Designing a nanobody against ribosomal protein eS10B

The target was small ribosomal subunit protein eS10B from saccharomyceta: MLMPKQERNKIHQYLFQEGVVVAKKDFNQAKHEEIDTKNLYVIKALQSLTSKGYVKTQFSWQYYYYTLTEEGVEYLREYLNLPEHIVPGTYIQERNPSQRPQRRY

The starting nanobody, numbered sequentially rather than by an antibody scheme, was: QWQLVESGGGLVQAGGSLRLSCTASGFISRYTPFGWYRQTAGNEREWVAFIHSGRIINYADSVKGRFTISRDNAKNTVYLQMNSLKPEDTAVYYCATGDFYDLDKESWGQGTPVTVSS

The two are predicted to dock like this:
């Protein structure tokens, strides 16, 4: 699927910042609920990242759940030109709850 | 594994309101998904409302506009505010959550009964 580079960049930035994207399985839904772009663009971009091993896709609770793999974090950090110590939000709360969290994107 | 405890159920007249609570026995984050289900005798559990990672919320058509799901992560608690209750809303209400890294690992509460009389 062809999508504008700016829309793909929005999706990649959001995915890295949060570490997770949740999207309704509804191809008639025009806009994604949290990313300012088409819902279909979100689903297709995350499908592409899943096929490359950068994202794990799960379907439950009537939604797609897309979570970054360790390889996906490294890929997107390079894609977004971010410092090595910047980590997604899921790393802060789920991995080290009793210690000062790493810096978030 | 989470332990979930529902509360707030009871007997109420049609048109009334109840607020259900679901308290988790552990740290929850804004990424932890929660759902409410309900079940009547002889039927399968039906989905009522979900609150997903990032404040994405979805409701069953039968409850839209009447029910509101919310969460308070500081209290490890998810709420279901039920307004304009109908006799058809009579059921045992269950809270459920899952590990968003492995959604097959679901946890369920024991349920809280709600009865809406006409």
């Amino acid at each position: 699927m062809l999508m504008p580079k700016q829309e793909r960049n929005k999706i990649h930035q959001y995915l890295f910042q949060e570490g997770v994207v949740v999207a309704k399985k509804d191809f008639n839904q025009a806009k994604h609920e949290e990313i300012d772009t088409k819902n279909l663009y979100v689903i297709k971009a995350l499908q592409s990242l899943t096929s490359k091993g950068y994202v794990k896709t799960q379907f439950s609770w009537q939604y797609y759940y897309y979570t970054l793999t360790e390889e996906g974090v490294e890929y997107l950090r390079e894609y977004l030109n971010l410092p090595e110590h910047i980590v997604p939000g899921t790393y802060i709360q789920e991995r080290n709850p009793s210690q000062r969290p790493q810096r978030r994107y | 594994q989470w332990q979930l405890v529902e509360s707030g159920g009871g007997l109420v007249q049609a048109g009334g309101s109840l607020r259900l609570s679901c308290t988790a026995s552990g740290f929850i984050s804004r990424y932890t998904p929660f759902g409410w289900y309900r079940q009547t005798a002889g039927n399968e559990r039906e989905w009522v409302a979900f609150i997903h990672s990032g404040r994405i919320i979805n409701y069953a058509d039968s409850v839209k506009g009447r029910f509101t799901i919310s969460r308070d992560n500081a209290k490890n608690t998810v709420y279901l505010q039920m307004n304009s209750l109908k006799p058809e809303d009579t059921a045992v209400y269950y809270c459920a959550t899952g590990d968003f890294y492995d959604l097959d690992k679901e946890s369920w509460g024991q349920g809280t009964p709600v009865t809406v009389s006409s």

All structures described here, and all gains, losses and neutral effects, were computational estimates rather than measurements.

The first variant carried Pro33Gly in the binder's CDR1, where the proline rested against target Trp61 and Tyr65. What this mutation did to predicted binding was weaken it greatly. The variant could not be placed reliably on the target. Glycine probably both removed a nonpolar surface from these aromatic rings and loosened the loop, and the starting design remained the reference.

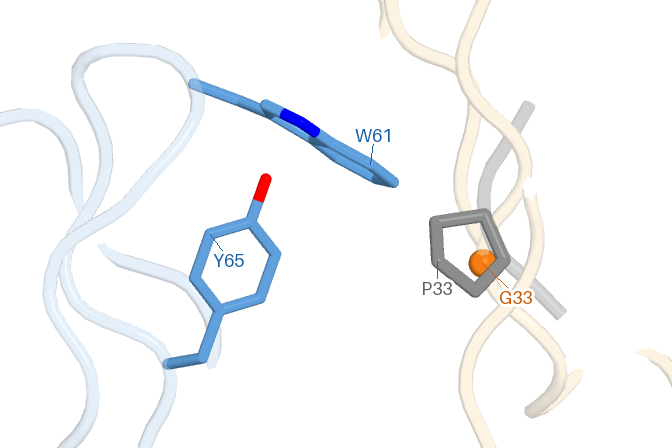
Pro33Gly beside target Trp61 and Tyr65, with the old side chain in gray, the new in orange and target residues in blue. Only one of the repeated predictions is pictured each time, with dashes for its possible hydrogen bonds; the text counts only contacts that most of the models share.

Consider next His52Leu in CDR2 with Asp102Tyr in CDR3. The histidine lay against target Val22, Trp61, Tyr63 and Tyr65 and hydrogen-bonded to Tyr65, while the aspartate grazed target Gln58. The pair worsened predicted binding sharply and left no dependable complex. Losing the histidine's ring and hydrogen bond seemed the likelier cause, although neither mutation was tested alone.

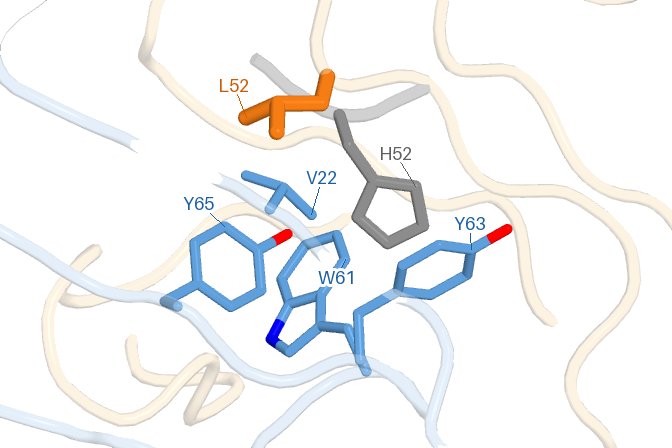
His52Leu overlaid on the reference pose, among target Val22, Trp61, Tyr63 and Tyr65.

Ser53Thr in CDR2 was paired with Phe100Pro in CDR3. The serine brushed target Val20 and Val22; the phenylalanine met target Thr67 and Thr90 and made a backbone hydrogen bond to Gln58. In this variant, modelled recognition of the target was poorer, and its placement was uncertain. Proline, which restricts the backbone and lacks an amide hydrogen, may have disturbed the pairing with Gln58.

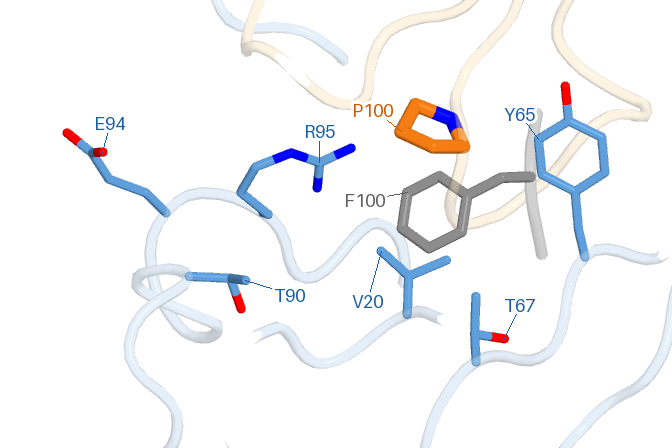
Phe100Pro near target Val20, Tyr65, Thr67 and Thr90.

Phe27Tyr and Phe34Leu changed CDR1 residues that lightly touched target Gln93 and Trp61, respectively. With both adopted, the target was expected to be held more weakly. No trustworthy pose emerged. Such marginal contacts explained little, though either phenylalanine might have supported the loop from within.

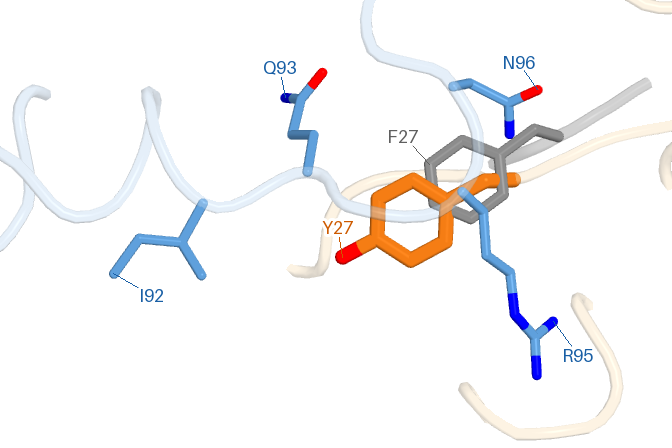
Phe27Tyr near target Ile92, Gln93, Arg95 and Asn96.

Ser53Thr was then tried alone, at the serine bordering target Val20 and Val22. Its computed effect was neutral, and it was not kept. Threonine only skimmed those valines and target Tyr65. This pointed to Phe100Pro as the source of the earlier pair's loss.

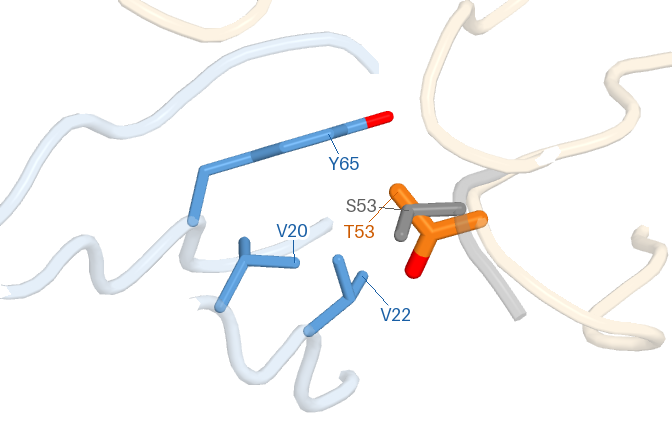
Ser53Thr beside target Val20, Val22 and Tyr65.

Phe100Ser removed the binder ring that lay against target Thr67 and Thr90. What it did to predicted binding was weaken it severely, with no reliable pose remaining. Serine could in principle still make the backbone bond to target Gln58, so the position probably needed a nonpolar side chain too.

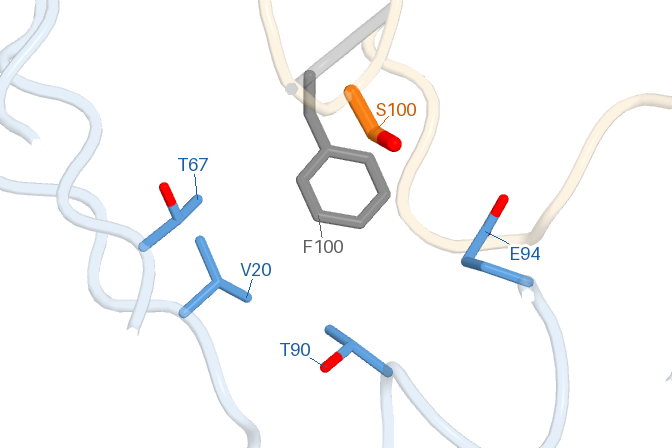
Phe100Ser overlaid on the reference pose, near target Val20, Thr67, Thr90 and Glu94.

Consider Pro33Gln, which again replaced the binder proline facing target Trp61 and Tyr65. It made modelled binding much worse, and the complex was poorly defined. Since neither glycine nor a long polar residue could substitute, proline's compact, rigid ring seemed to matter.

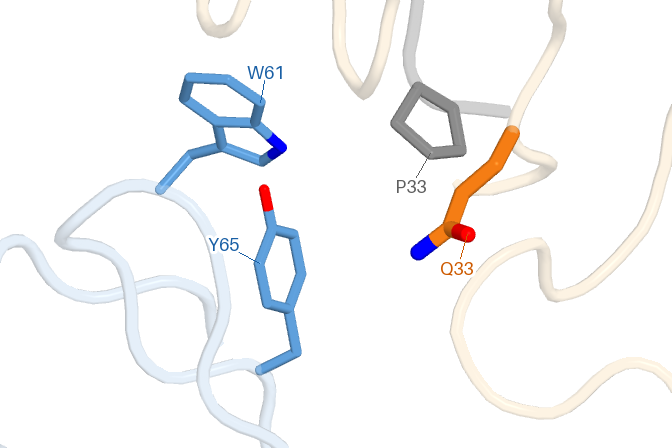
Pro33Gln beside target Trp61 and Tyr65.

Ser53Ile put a larger, nonpolar residue where serine scarcely reached target Val20 and Val22. In this variant, predicted recognition was better, and it became the reference. Isoleucine settled against both valines and target Tyr65, apparently covering a hydrophobic patch that the smaller serine and threonine could not fill.

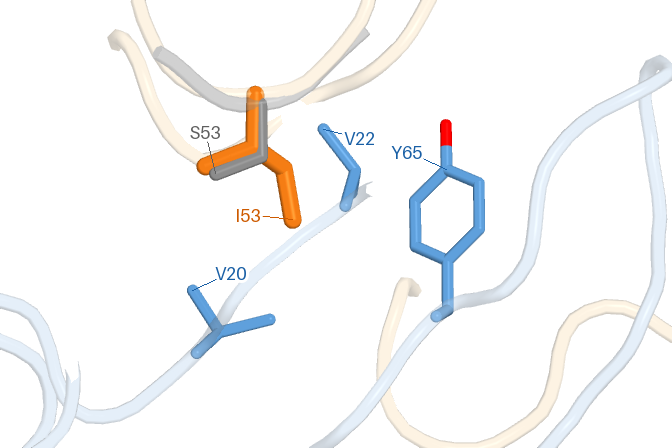
Ser53Ile beside target Val20, Val22 and Tyr65.

Ile53Arg exchanged that isoleucine, seated on target Val20, Val22 and Tyr65, for a charged residue. Were it adopted, the target was predicted to be held far more weakly. No convincing pose was found. Although target Glu18 and Glu34 lay nearby, the patch itself probably could not accommodate a long, charged side chain.

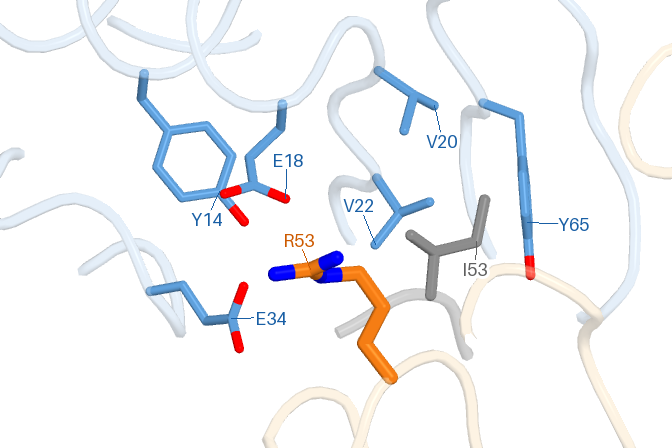
Ile53Arg overlaid on the reference pose, near target Glu18, Val20, Val22, Glu34 and Tyr65.

Glu106Tyr altered a CDR3 glutamate that hydrogen-bonded to target Trp61. The computed effect was unfavorable for binding. Tyrosine leaned on Trp61 and bonded to target Ser60 instead, while binder His52 lost its packing with Trp61. The new contacts apparently did not repay the disturbance around the tryptophan, even with a hydrogen bond gained between binder Tyr31 and target Glu18.

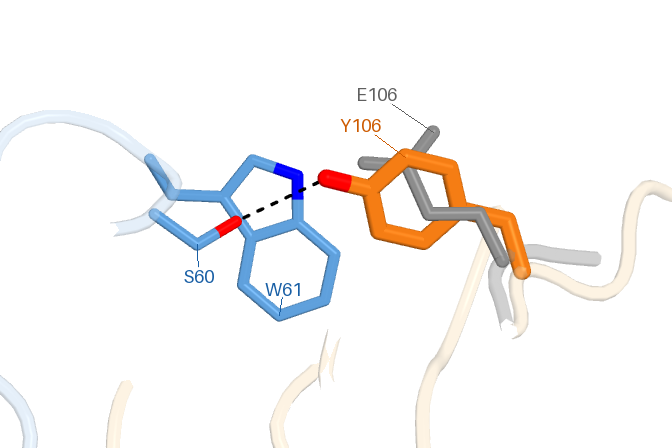
Glu106Tyr beside target Ser60 and Trp61.

Thr32Asn changed a CDR1 residue with no persistent target contact. What it did to predicted binding was leave it about as it was. Asparagine touched and hydrogen-bonded to target Gln99, but such a bond may gain little over one to water. The mutation was not kept.

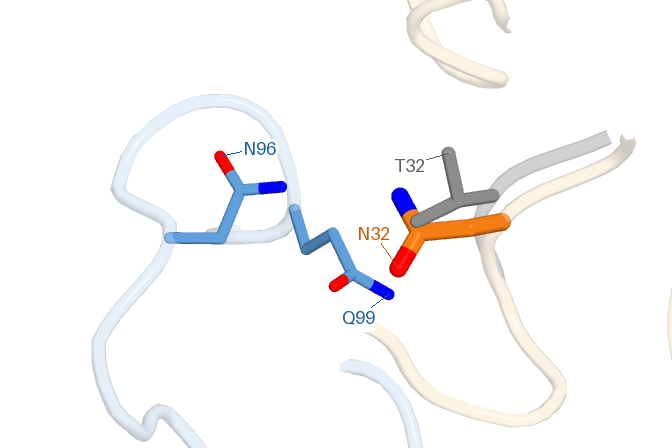
Thr32Asn near target Asn96 and Gln99.

Consider Ile57Leu, at a CDR2 position in glancing contact with target Glu33 and Tyr63. It left modelled binding essentially alone, and the reference stood. Leucine made the same faint contacts, as suited a conservative exchange at the rim. The bond from binder Tyr31 to target Glu18 appeared here too, without evident benefit.

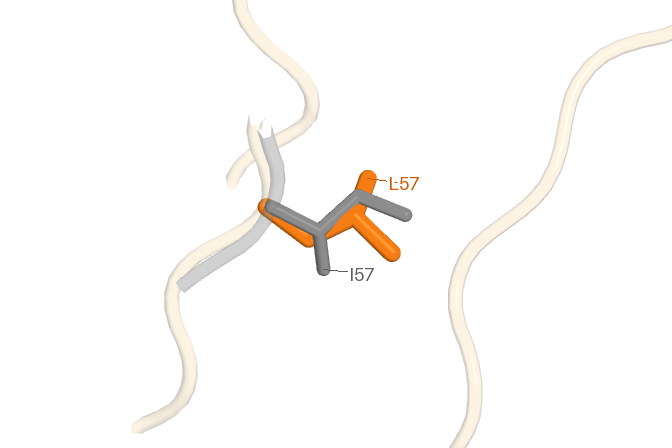
Ile57Leu, with no target residue close enough to be drawn.

Thr32Arg and Phe100Val came together. The threonine had no regular partner, whereas the phenylalanine in this reference touched target Val20, Tyr65, Thr67, Thr90 and Gln99 and bonded through its backbone to Gln58. Predicted recognition was far better, and both mutations entered the reference. Arginine formed a salt bridge with target Glu94, and valine kept the backbone bond and the contacts with Tyr65 and Thr67.

Elsewhere, binder Arg30 gained a salt bridge to target Glu34, and binder Tyr31 traded a bond to the backbone of target Glu18 for packing and a different hydrogen bond with that residue. Binder Ile53 lost target Tyr65, and binder Tyr101 lost a backbone bond to Gln58. A smaller but still nonpolar residue at position 100 may have let the loops resettle, but neither mutation could be credited separately.

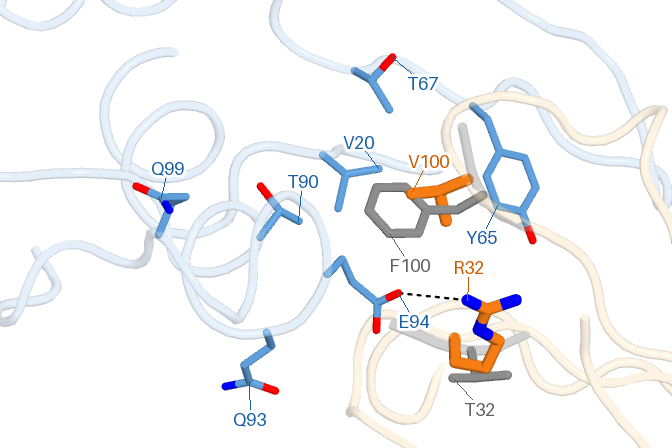
Phe100Val and Thr32Arg with target Tyr65, Thr67, Thr90, Glu94 and Gln99.

Ser29Asn replaced a CDR1 serine that touched target Gln93 and hydrogen-bonded to Glu94. With it adopted, the target was expected to be held more tightly, and this variant became the reference. Asparagine had no lasting contact, binder Tyr31 left Gln93 and Glu94, and binder Arg32 lost its salt bridge, while binder Glu106 gained packing against target Trp61. These changes did not readily explain the gain, but suggested that the bridge to Glu94 was dispensable.

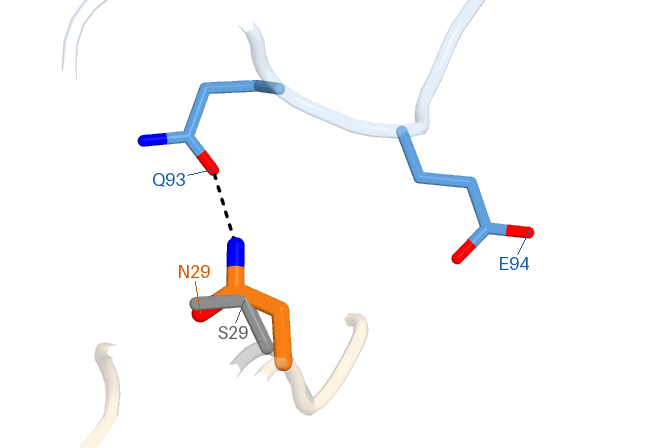
Ser29Asn near target Gln93 and Glu94.

Gly98Ala added a methyl group in CDR3, where glycine just reached target Trp61. The computed effect was neutral, so it was not carried forward. Alanine remained at the fringe of Trp61, probably burying little extra surface, although binder Pro33 regained contact with target Tyr65.

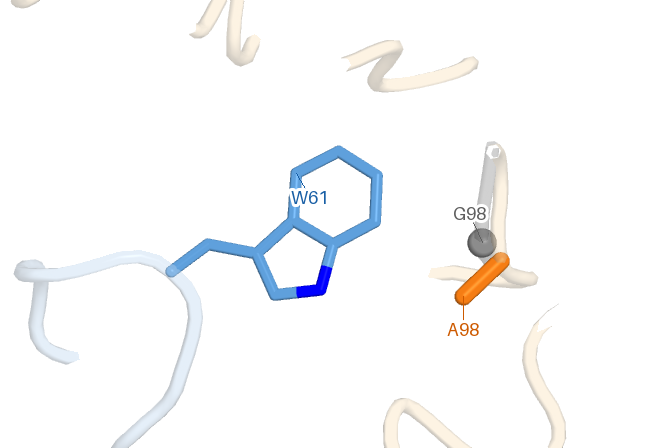
Gly98Ala beside target Trp61.

Tyr31Thr shortened a CDR1 residue that lay against target Glu18, Val20, Gly89 and Thr90 and hydrogen-bonded to Glu18. What it did to predicted binding was weaken it greatly. Threonine retained only Val20 and Thr90, and was presumably too short to span the site. New packing of binder Arg30 against Glu18 and binder Tyr101 against Thr90 did not compensate.

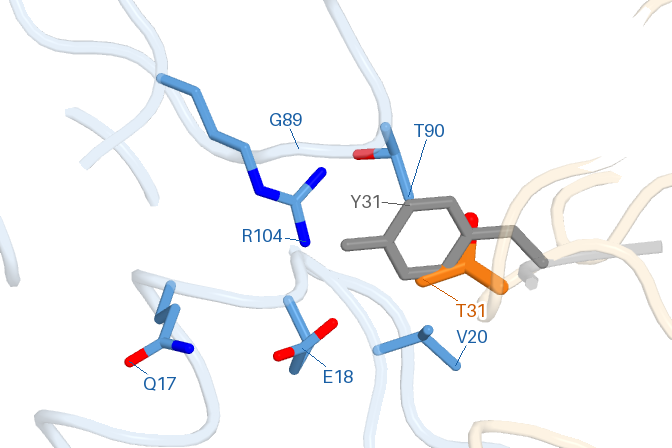
Tyr31Thr among target Glu18, Val20, Gly89 and Thr90.

Consider Gly98Ala combined with Tyr101Phe in CDR3, where the glycine skimmed target Trp61 and the tyrosine rested on target Thr67. The pair left predicted binding about the same and was not kept. Phenylalanine held Thr67, reached target Thr90 and made a backbone bond to target Lys56. Binder Pro33 regained target Tyr65, while binder Glu106 lost its packing with Trp61. The tyrosine hydroxyl therefore seemed to contribute little.

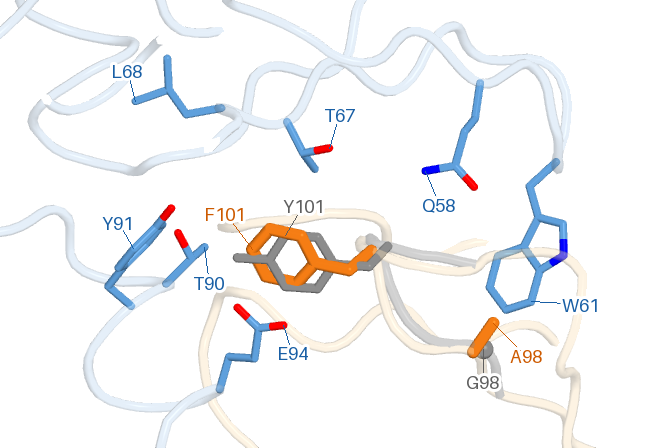
Tyr101Phe and Gly98Ala with target Gln58, Trp61, Thr67 and Thr90.

The best design carried Ser29Asn, Thr32Arg, Ser53Ile and Phe100Val. It had a confidently modelled interface and was predicted to bind far better than the start. Its sequence was: QWQLVESGGGLVQAGGSLRLSCTASGFINRYRPFGWYRQTAGNEREWVAFIHIGRIINYADSVKGRFTISRDNAKNTVYLQMNSLKPEDTAVYYCATGDVYDLDKESWGQGTPVTVSS

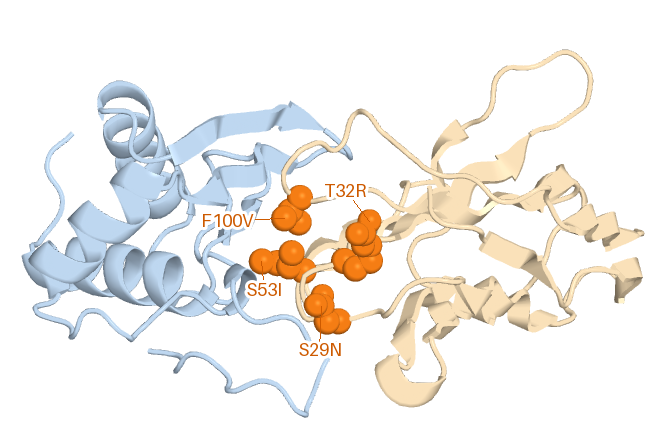
The final complex, with the target pale blue, the binder pale orange and side chains that differ from the start as orange spheres.

The predictions favored a binder that covered the target's aromatic Trp61, Tyr63 and Tyr65 and the neighboring Val20 and Val22. On the binder, this meant a rigid proline at 33, a nonpolar isoleucine at 53 and probably histidine at 52, supported by the unvaried Phe50 and Ile56. Binder Tyr31 supplied a long aromatic side chain able to hydrogen-bond to target Glu18, and binder Arg30 offered positive charge to target Glu18 and Glu34. In CDR3, the favored arrangement had nonpolar Val100 and Leu103 bonding through their backbones to target Gln58, and Glu106 bonding to target Trp61.

The predictions also favored Asn29 in the binder, and Arg32 together with Val100, although neither Asn29 nor Arg32 ended with a steady target contact. They disfavored glycine or glutamine at 33, arginine at 53, serine and probably proline at 100, threonine at 31, tyrosine at 106, and the joint replacement of Phe27 and Phe34. Conservative changes at binder positions 57, 98 and 101 offered no predicted advantage.